The target was the EIIB type-1 domain of the Escherichia coli PTS system beta-glucoside-specific EIIBCA component: MTELARKIVAGVGGADNIVSLMHCATRLRFKLKDESKAQAEVLKKTPGIIMVVESGGQFQVVIGNHVADVFLAVNSVAGLDEKA

The starting design was a 65-residue minibinder: QRYTFIFNEDYVKENEEEILKILIKAPKESSTDEEDLREDIIILEAFLEFLSNGGKSDTITMEVN

This is the structural model for those sequences.
């Protein structure tokens, strides 16, 4: 989980680019400061990621069944637990 | 609302059946939040469109109102 989480944080432009993160049943839902820093082309080649979704101010990474574990790992890698 | 779906073609092709099962079950798991449910259905539709075109394009765009 940690290796995937590091790749996701880098792929969304780094920890400083993340305004907020939530998760659904299968998806990570990011709000980013600068969407142009997101690297969808890199993430779409990352094993463990099904697809990337871009829509109206959100950047989403679809993981599947293990999304909750990935969410916790991303929070840890990006230091988002301190922002809560 | 415009959605752009960018598929991990190799990962999807290697895990197609497992991913389909996951995406079919997601709306059931989201039944208590209508917005999540609606988006889970849209994602399933995009995945099926990706499969139906043989993965010729890794990007699907949908306009949803």

The binder's first strand paired with the target's I50–S55 strand, its first helix covered target I50, and its second helix brought acidic side chains to target R27 and R29. All structures and binding effects here were model predictions, and experiments might show otherwise. Each mutant was made from the parent, the best design so far, and its mutations were kept only if it replaced that parent.

Given F5L, I6T and D58E, the model expected diminished binding. In the first strand, L5 still lay against target V53 and T6 against target K44, while E58 preserved a loop's salt bridge to that lysine. These similar contacts did not explain the loss.

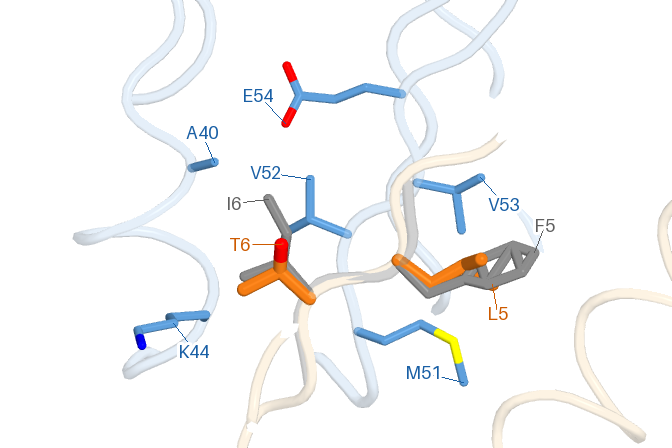
I6T and F5L near target K44, V52 and V53, with old side chains gray, new ones orange and target residues blue. These views use one predicted model apiece and draw its polar contacts as dashes; a bond that most other predictions lack is treated as absent in the text.

Carrying S30D, D58E and N65Q, the binder was predicted to bind slightly more strongly, and became the parent. In the first helix, S30 had only grazed target A25, whereas D30 rested against it and hydrogen-bonded to its backbone, a plausible source of the gain. E58 kept the bridge to target K44, and binder position 65 remained uninvolved.

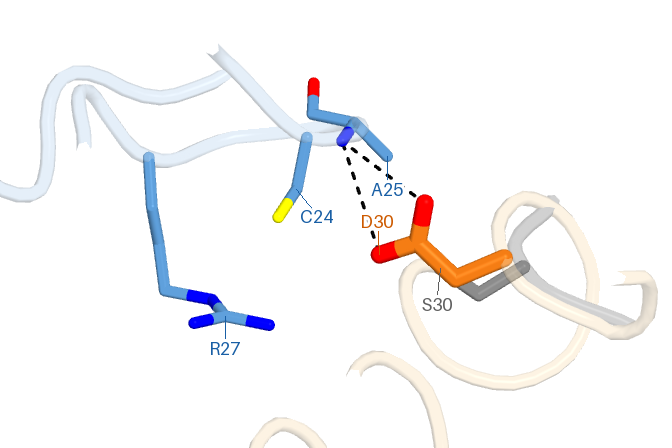
S30D beside target C24, A25 and R27.

The computed outcome of N8W, D36V and D40W was a large loss of binding. The amide of binder N8 had hydrogen-bonded to the backbone of target K44, T46 and I49, and the aspartates had paired with target R29 and R27. Hydrophobic replacements presumably could not do these jobs, though the mutant could not be placed reliably.

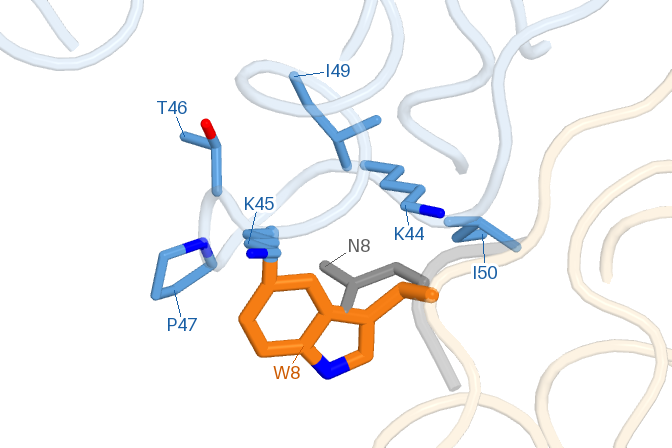
N8W with target K44, T46, I49 and I50.

With F5L, I6T, D36A and D40S in place, the parent remained the better predicted binder. The strand contacts survived, but A36 and S40 gave up the bridges to target R29 and R27. Binder E35 and D30 took over those arginines, apparently without full compensation.

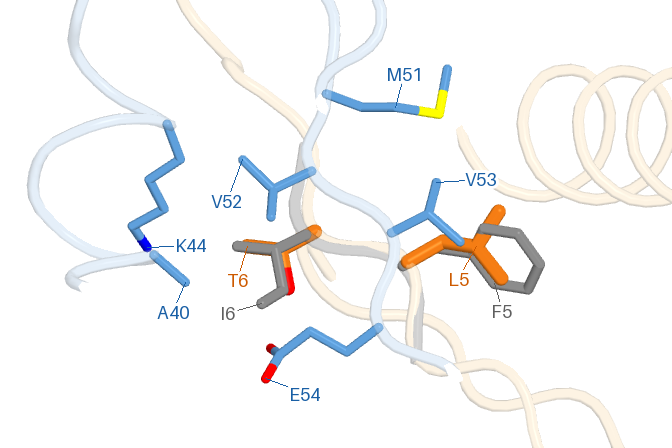
I6T and F5L against target K44 and M51–E54.

I6T, E29K and E58F probably made a far worse binder, by the model's estimate. T6 added contact with target A40 and K29 settled against target A25, but binder D30 lost its hold on that residue. F58 abandoned target K44, which paired with binder E9 instead. The lost polar contacts may have outweighed the new ones.

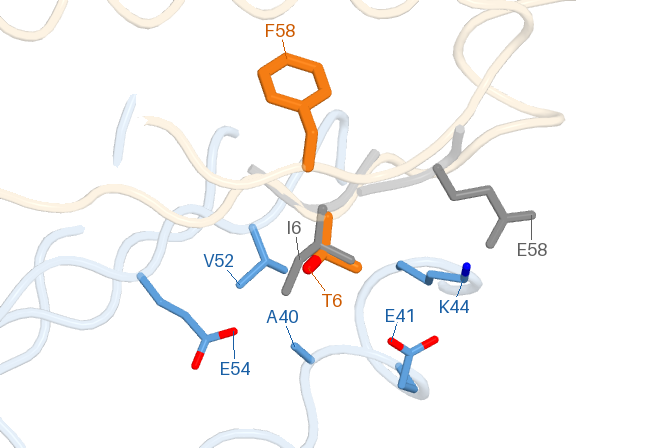
I6T and E58F near target A40, E41 and K44.

Given F5N, F7L and I43V, the model expected essentially unaltered binding. N5 and L7 still met target V53 and M51, respectively. In the second helix, V43 kept target M51 but exchanged R27 and V53 for V62. This patch seemed to tolerate smaller side chains.

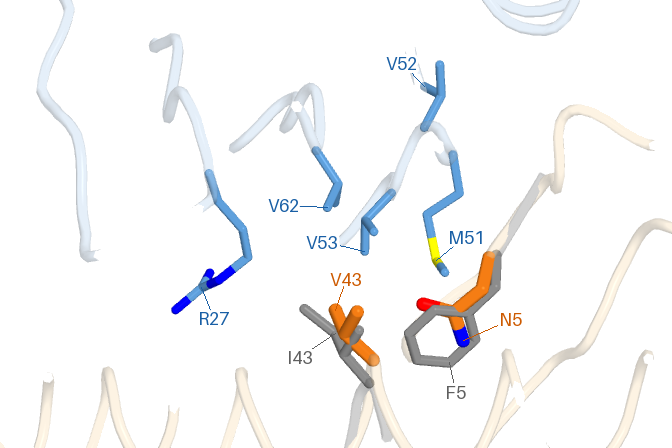
I43V and F5N among target M51, V53 and V62.

Carrying I6T, D10A, D36A and T59V, the binder formed a slightly stronger modelled interaction and became the parent. T6 preserved the strand pairing, and positions 10 and 59 made no lasting target contact. A36 surrendered its bridge to target R29, but binder E35 and E39 both picked up that arginine, which may have made the aspartate dispensable.

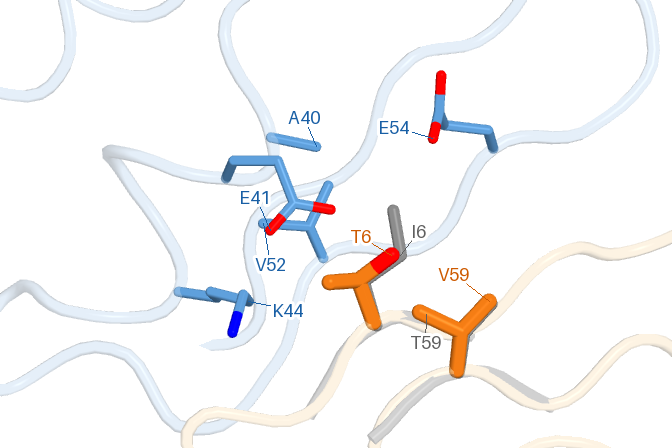
I6T and T59V, with target A40, K44 and V52.

The outcome of T4L, I22L and D40Y was a large predicted loss. L4 kept its backbone bond to target E54, and L22 added target T26. Y40 made hydrogen bonds along target A25–R27 but forfeited the salt bridge to R27, while binder Y11 slipped off target P47–I49. A bulky neutral ring, however well connected, seemed a poor substitute for a compact charge.

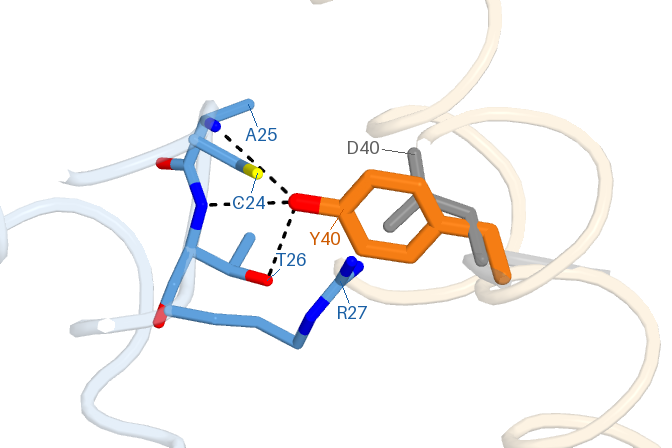
D40Y beside target C24–R27.

Once R2K, T6I and E58K went in, the parent was expected to bind better than the mutant. Both strand positions kept their backbone bonds. K58, however, put a positive charge beside target K44 where a salt bridge had been, making repulsion the likeliest explanation.

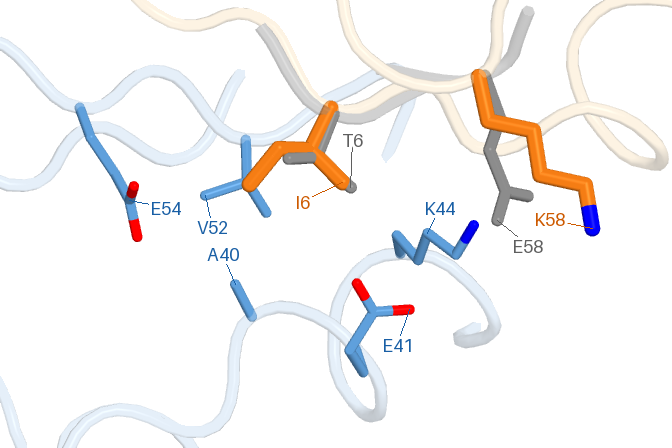
T6I and E58K around target K44 and V52.

For V12I, E29K, D40S and E58R, the prediction was a probably weaker binder. I12 fitted against target I50, and K29 hydrogen-bonded to target N65. Against that, S40 lost the bridge to target R27, which binder D30 took up, and R58 faced target K44 with a like charge. The electrostatic costs presumably dominated.

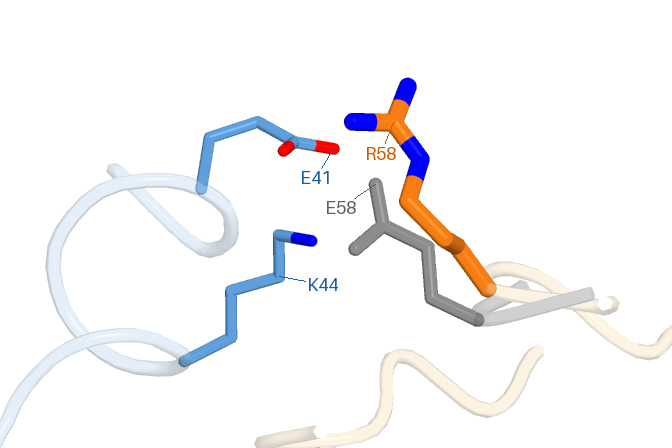
E58R near target E41 and K44.

Given Q1L, T6Y and F7N, the model expected weaker binding. Y6 spread over target A40, E41 and V52 and hydrogen-bonded to target E54. Yet L1 lost the hydrogen bond to target S55, and the small, polar N7 scarcely reached target M51, perhaps leaving that hydrophobic side chain poorly covered.

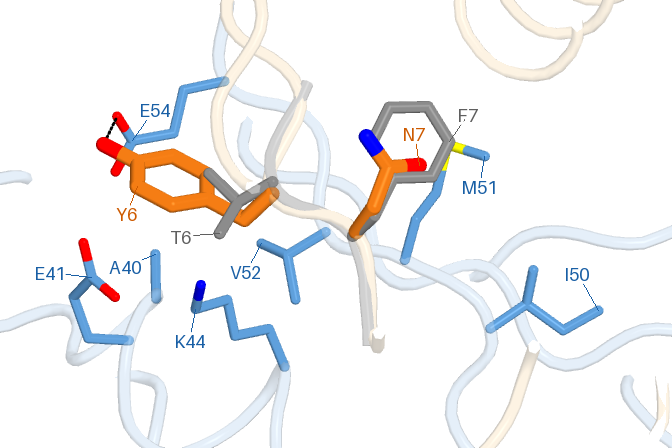
T6Y and F7N with target K44, M51 and E54.

Carrying T6F, I19D and E35D, the binder formed a far weaker predicted interaction. F6 covered the same broad surface as the tyrosine had, but the shorter D35 let go of target R29, and D19 largely withdrew from target I50. A carboxylate beside a hydrophobic residue is costly to bury, which may have contributed.

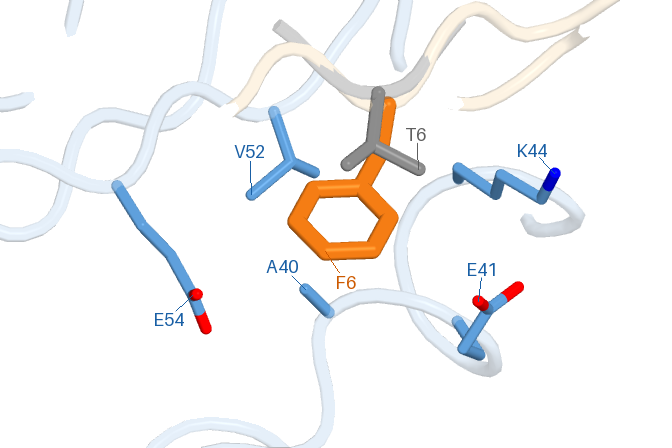
T6F among target A40, E41, K44, V52 and E54.

The modelled result of Q1H, T4V and E39W was a large loss of binding. H1 released target S55, while V4 kept the strand pairing. Binder E39 had bridged target R27 and R29 and hydrogen-bonded to target Q60; W39 merely leaned on target V53, S55 and Q60. Losing that polar network, along with binder E58's salt bridge, probably hurt.

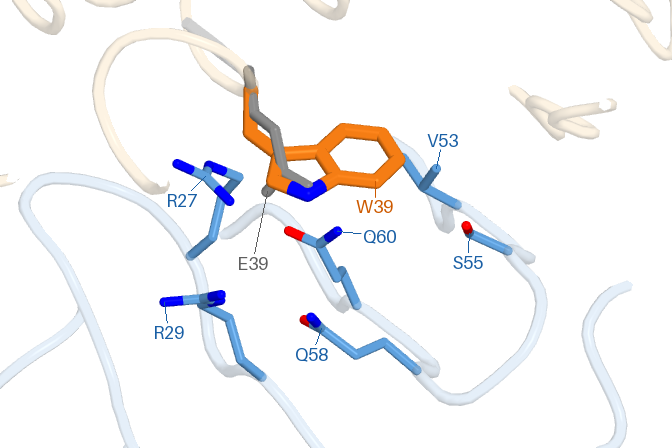
E39W with target R27, R29, V53, S55 and Q60.

When D30S, T32G and E58S were introduced, the parent was roughly matched in predicted binding. S30 loosened its hold on target A25, G32 stayed clear of the target, and binder E35 lost its salt bridge. S58 hydrogen-bonded to target K44, suggesting that a neutral polar partner could serve there.

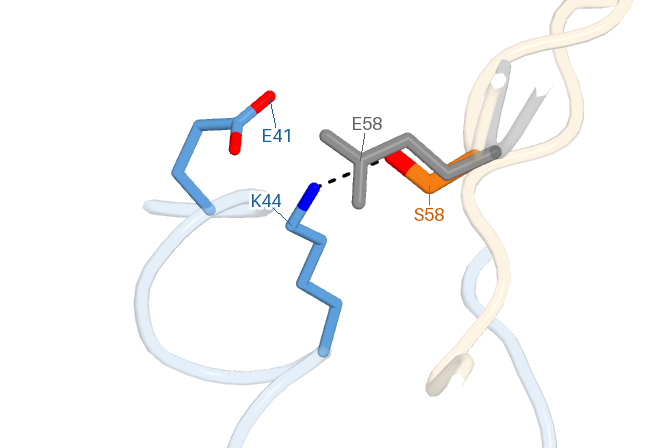
E58S beside target E41 and K44.

T4I, V12I and A36L gave a probably better binder in the model, and this became the parent. I4 kept the backbone bond to target E54. I12 closed onto target I50 and L36 onto target C24 and R29, surfaces their smaller predecessors had only brushed. The added packing may have outweighed the loss of the bridges from binder E35 and E39 to target R29.

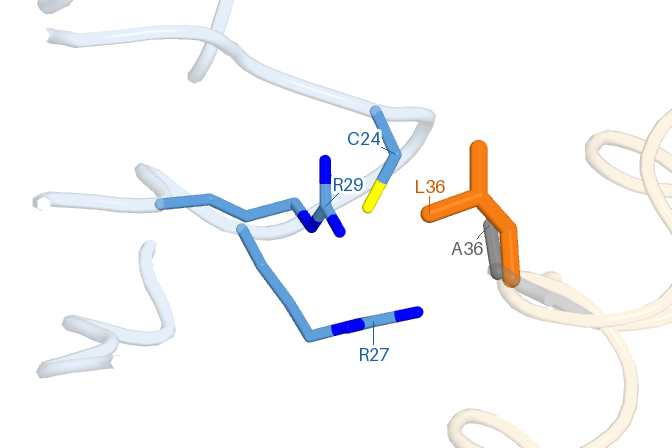
A36L beside target C24, R27 and R29.

Given Q1T, F7L and D30M, the model expected greatly diminished binding. L7 still met target M51, but M30 lay against target A25 without the aspartate's hydrogen bond, and binder L36 left target C24. Binder positions 1 and 2 both lost their bonds to target S55, so the strand's end may have frayed.

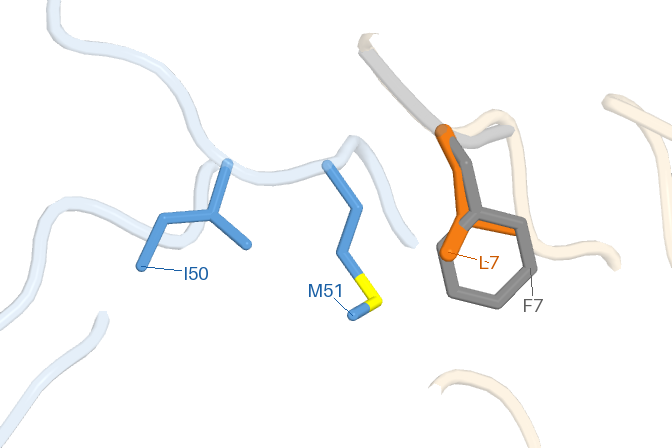
F7L next to target I50 and M51.

Carrying N8E, I19V, A26T and E39D, the binder was predicted to bind far more weakly, and no dependable complex emerged. Glutamate could not donate the hydrogen bonds that N8 had offered the target backbone, a plausible cause. Shortening I19 at target I50 and E39 at target R27, or enlarging A26 beside target A25 and T26, could also have mattered.

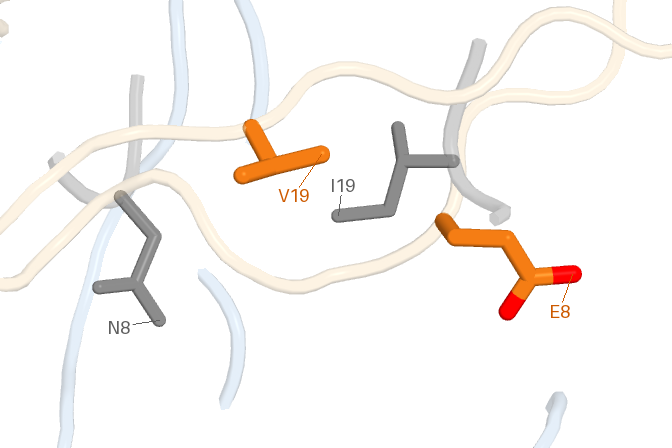
N8E and I19V, with the old binder laid onto the new pose.

The outcome of I4T, E29K, E58V and E63H was no real change in computed binding. T4 still paired with target E54, K29 still rested on target A25, and H63 lay outside the interface. V58 hardly reached target K44, again suggesting that this salt bridge was optional.

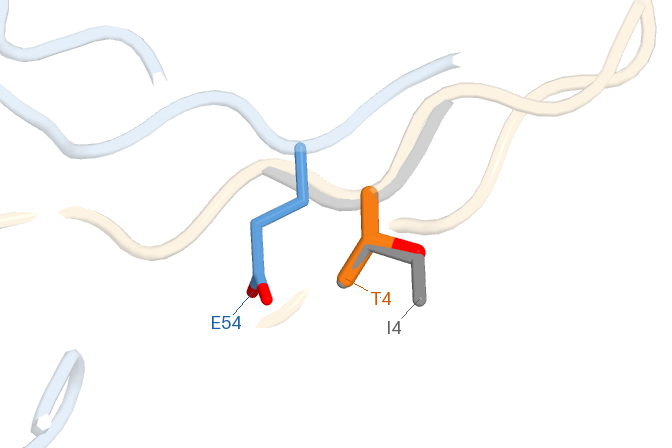
I4T opposite target E54.

With T32G, D33N and L36A made, the mutant was expected to match the parent. G32 made no lasting contact, and N33 only skimmed target C24. A36 kept target C24 but left R29, which regained its bridges to binder E35 and E39. Packing and charge pairing seemed to be alternative ways of engaging that arginine.

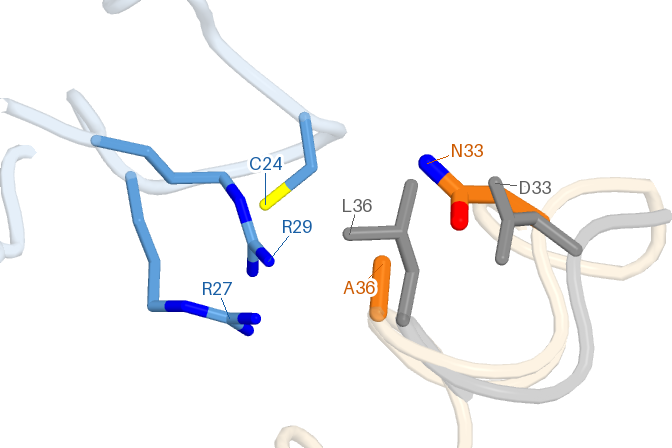
L36A and D33N near target C24, R27 and R29.

The best design overall carried T4I, I6T, D10A, V12I, S30D, D36L, D58E, T59V and N65Q, and was predicted to bind far better than the start, with a confidently modelled interface: QRYIFTFNEAYIKENEEEILKILIKAPKEDSTDEELLREDIIILEAFLEFLSNGGKSEVITMEVQ

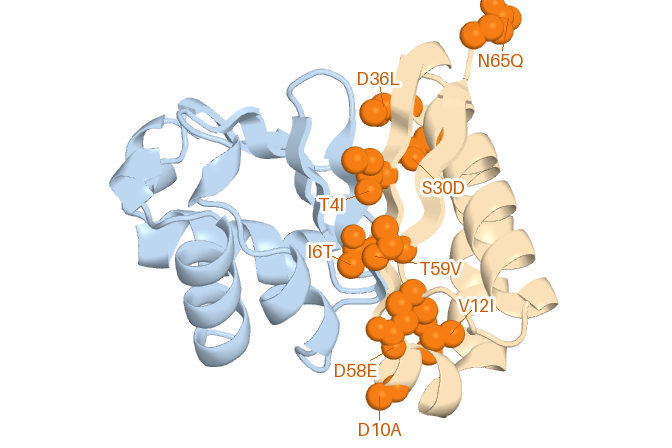
The final complex, with the target pale blue, the binder pale orange and side chains that differ from the start as orange spheres.

The predictions favored a binder strand paired along target I50–S55, held at one end by Q1 and at the other by the amide of N8. They also favored hydrophobic cover for target I50 from binder Y11, I12 and I19, and for target M51 and V53 from binder F5, F7, I43 and F47, with some room for smaller residues. Threonine sufficed at binder position 6, where aromatic rings added contacts only in losing mutants.

Around the strand, the preferred binder offered acidic E39 and D40 to target R27, a hydrogen-bonding D30 to target A25, and leucine or alanine at position 36 beside target C24. Binder position 58 accepted an acid or a small neutral residue. The predictions argued against a positive charge there beside target K44, a charge at binder position 19, bulky rings at 39 or 40, and replacement of N8. Because mutations always came in groups, each of these preferences remained an inference.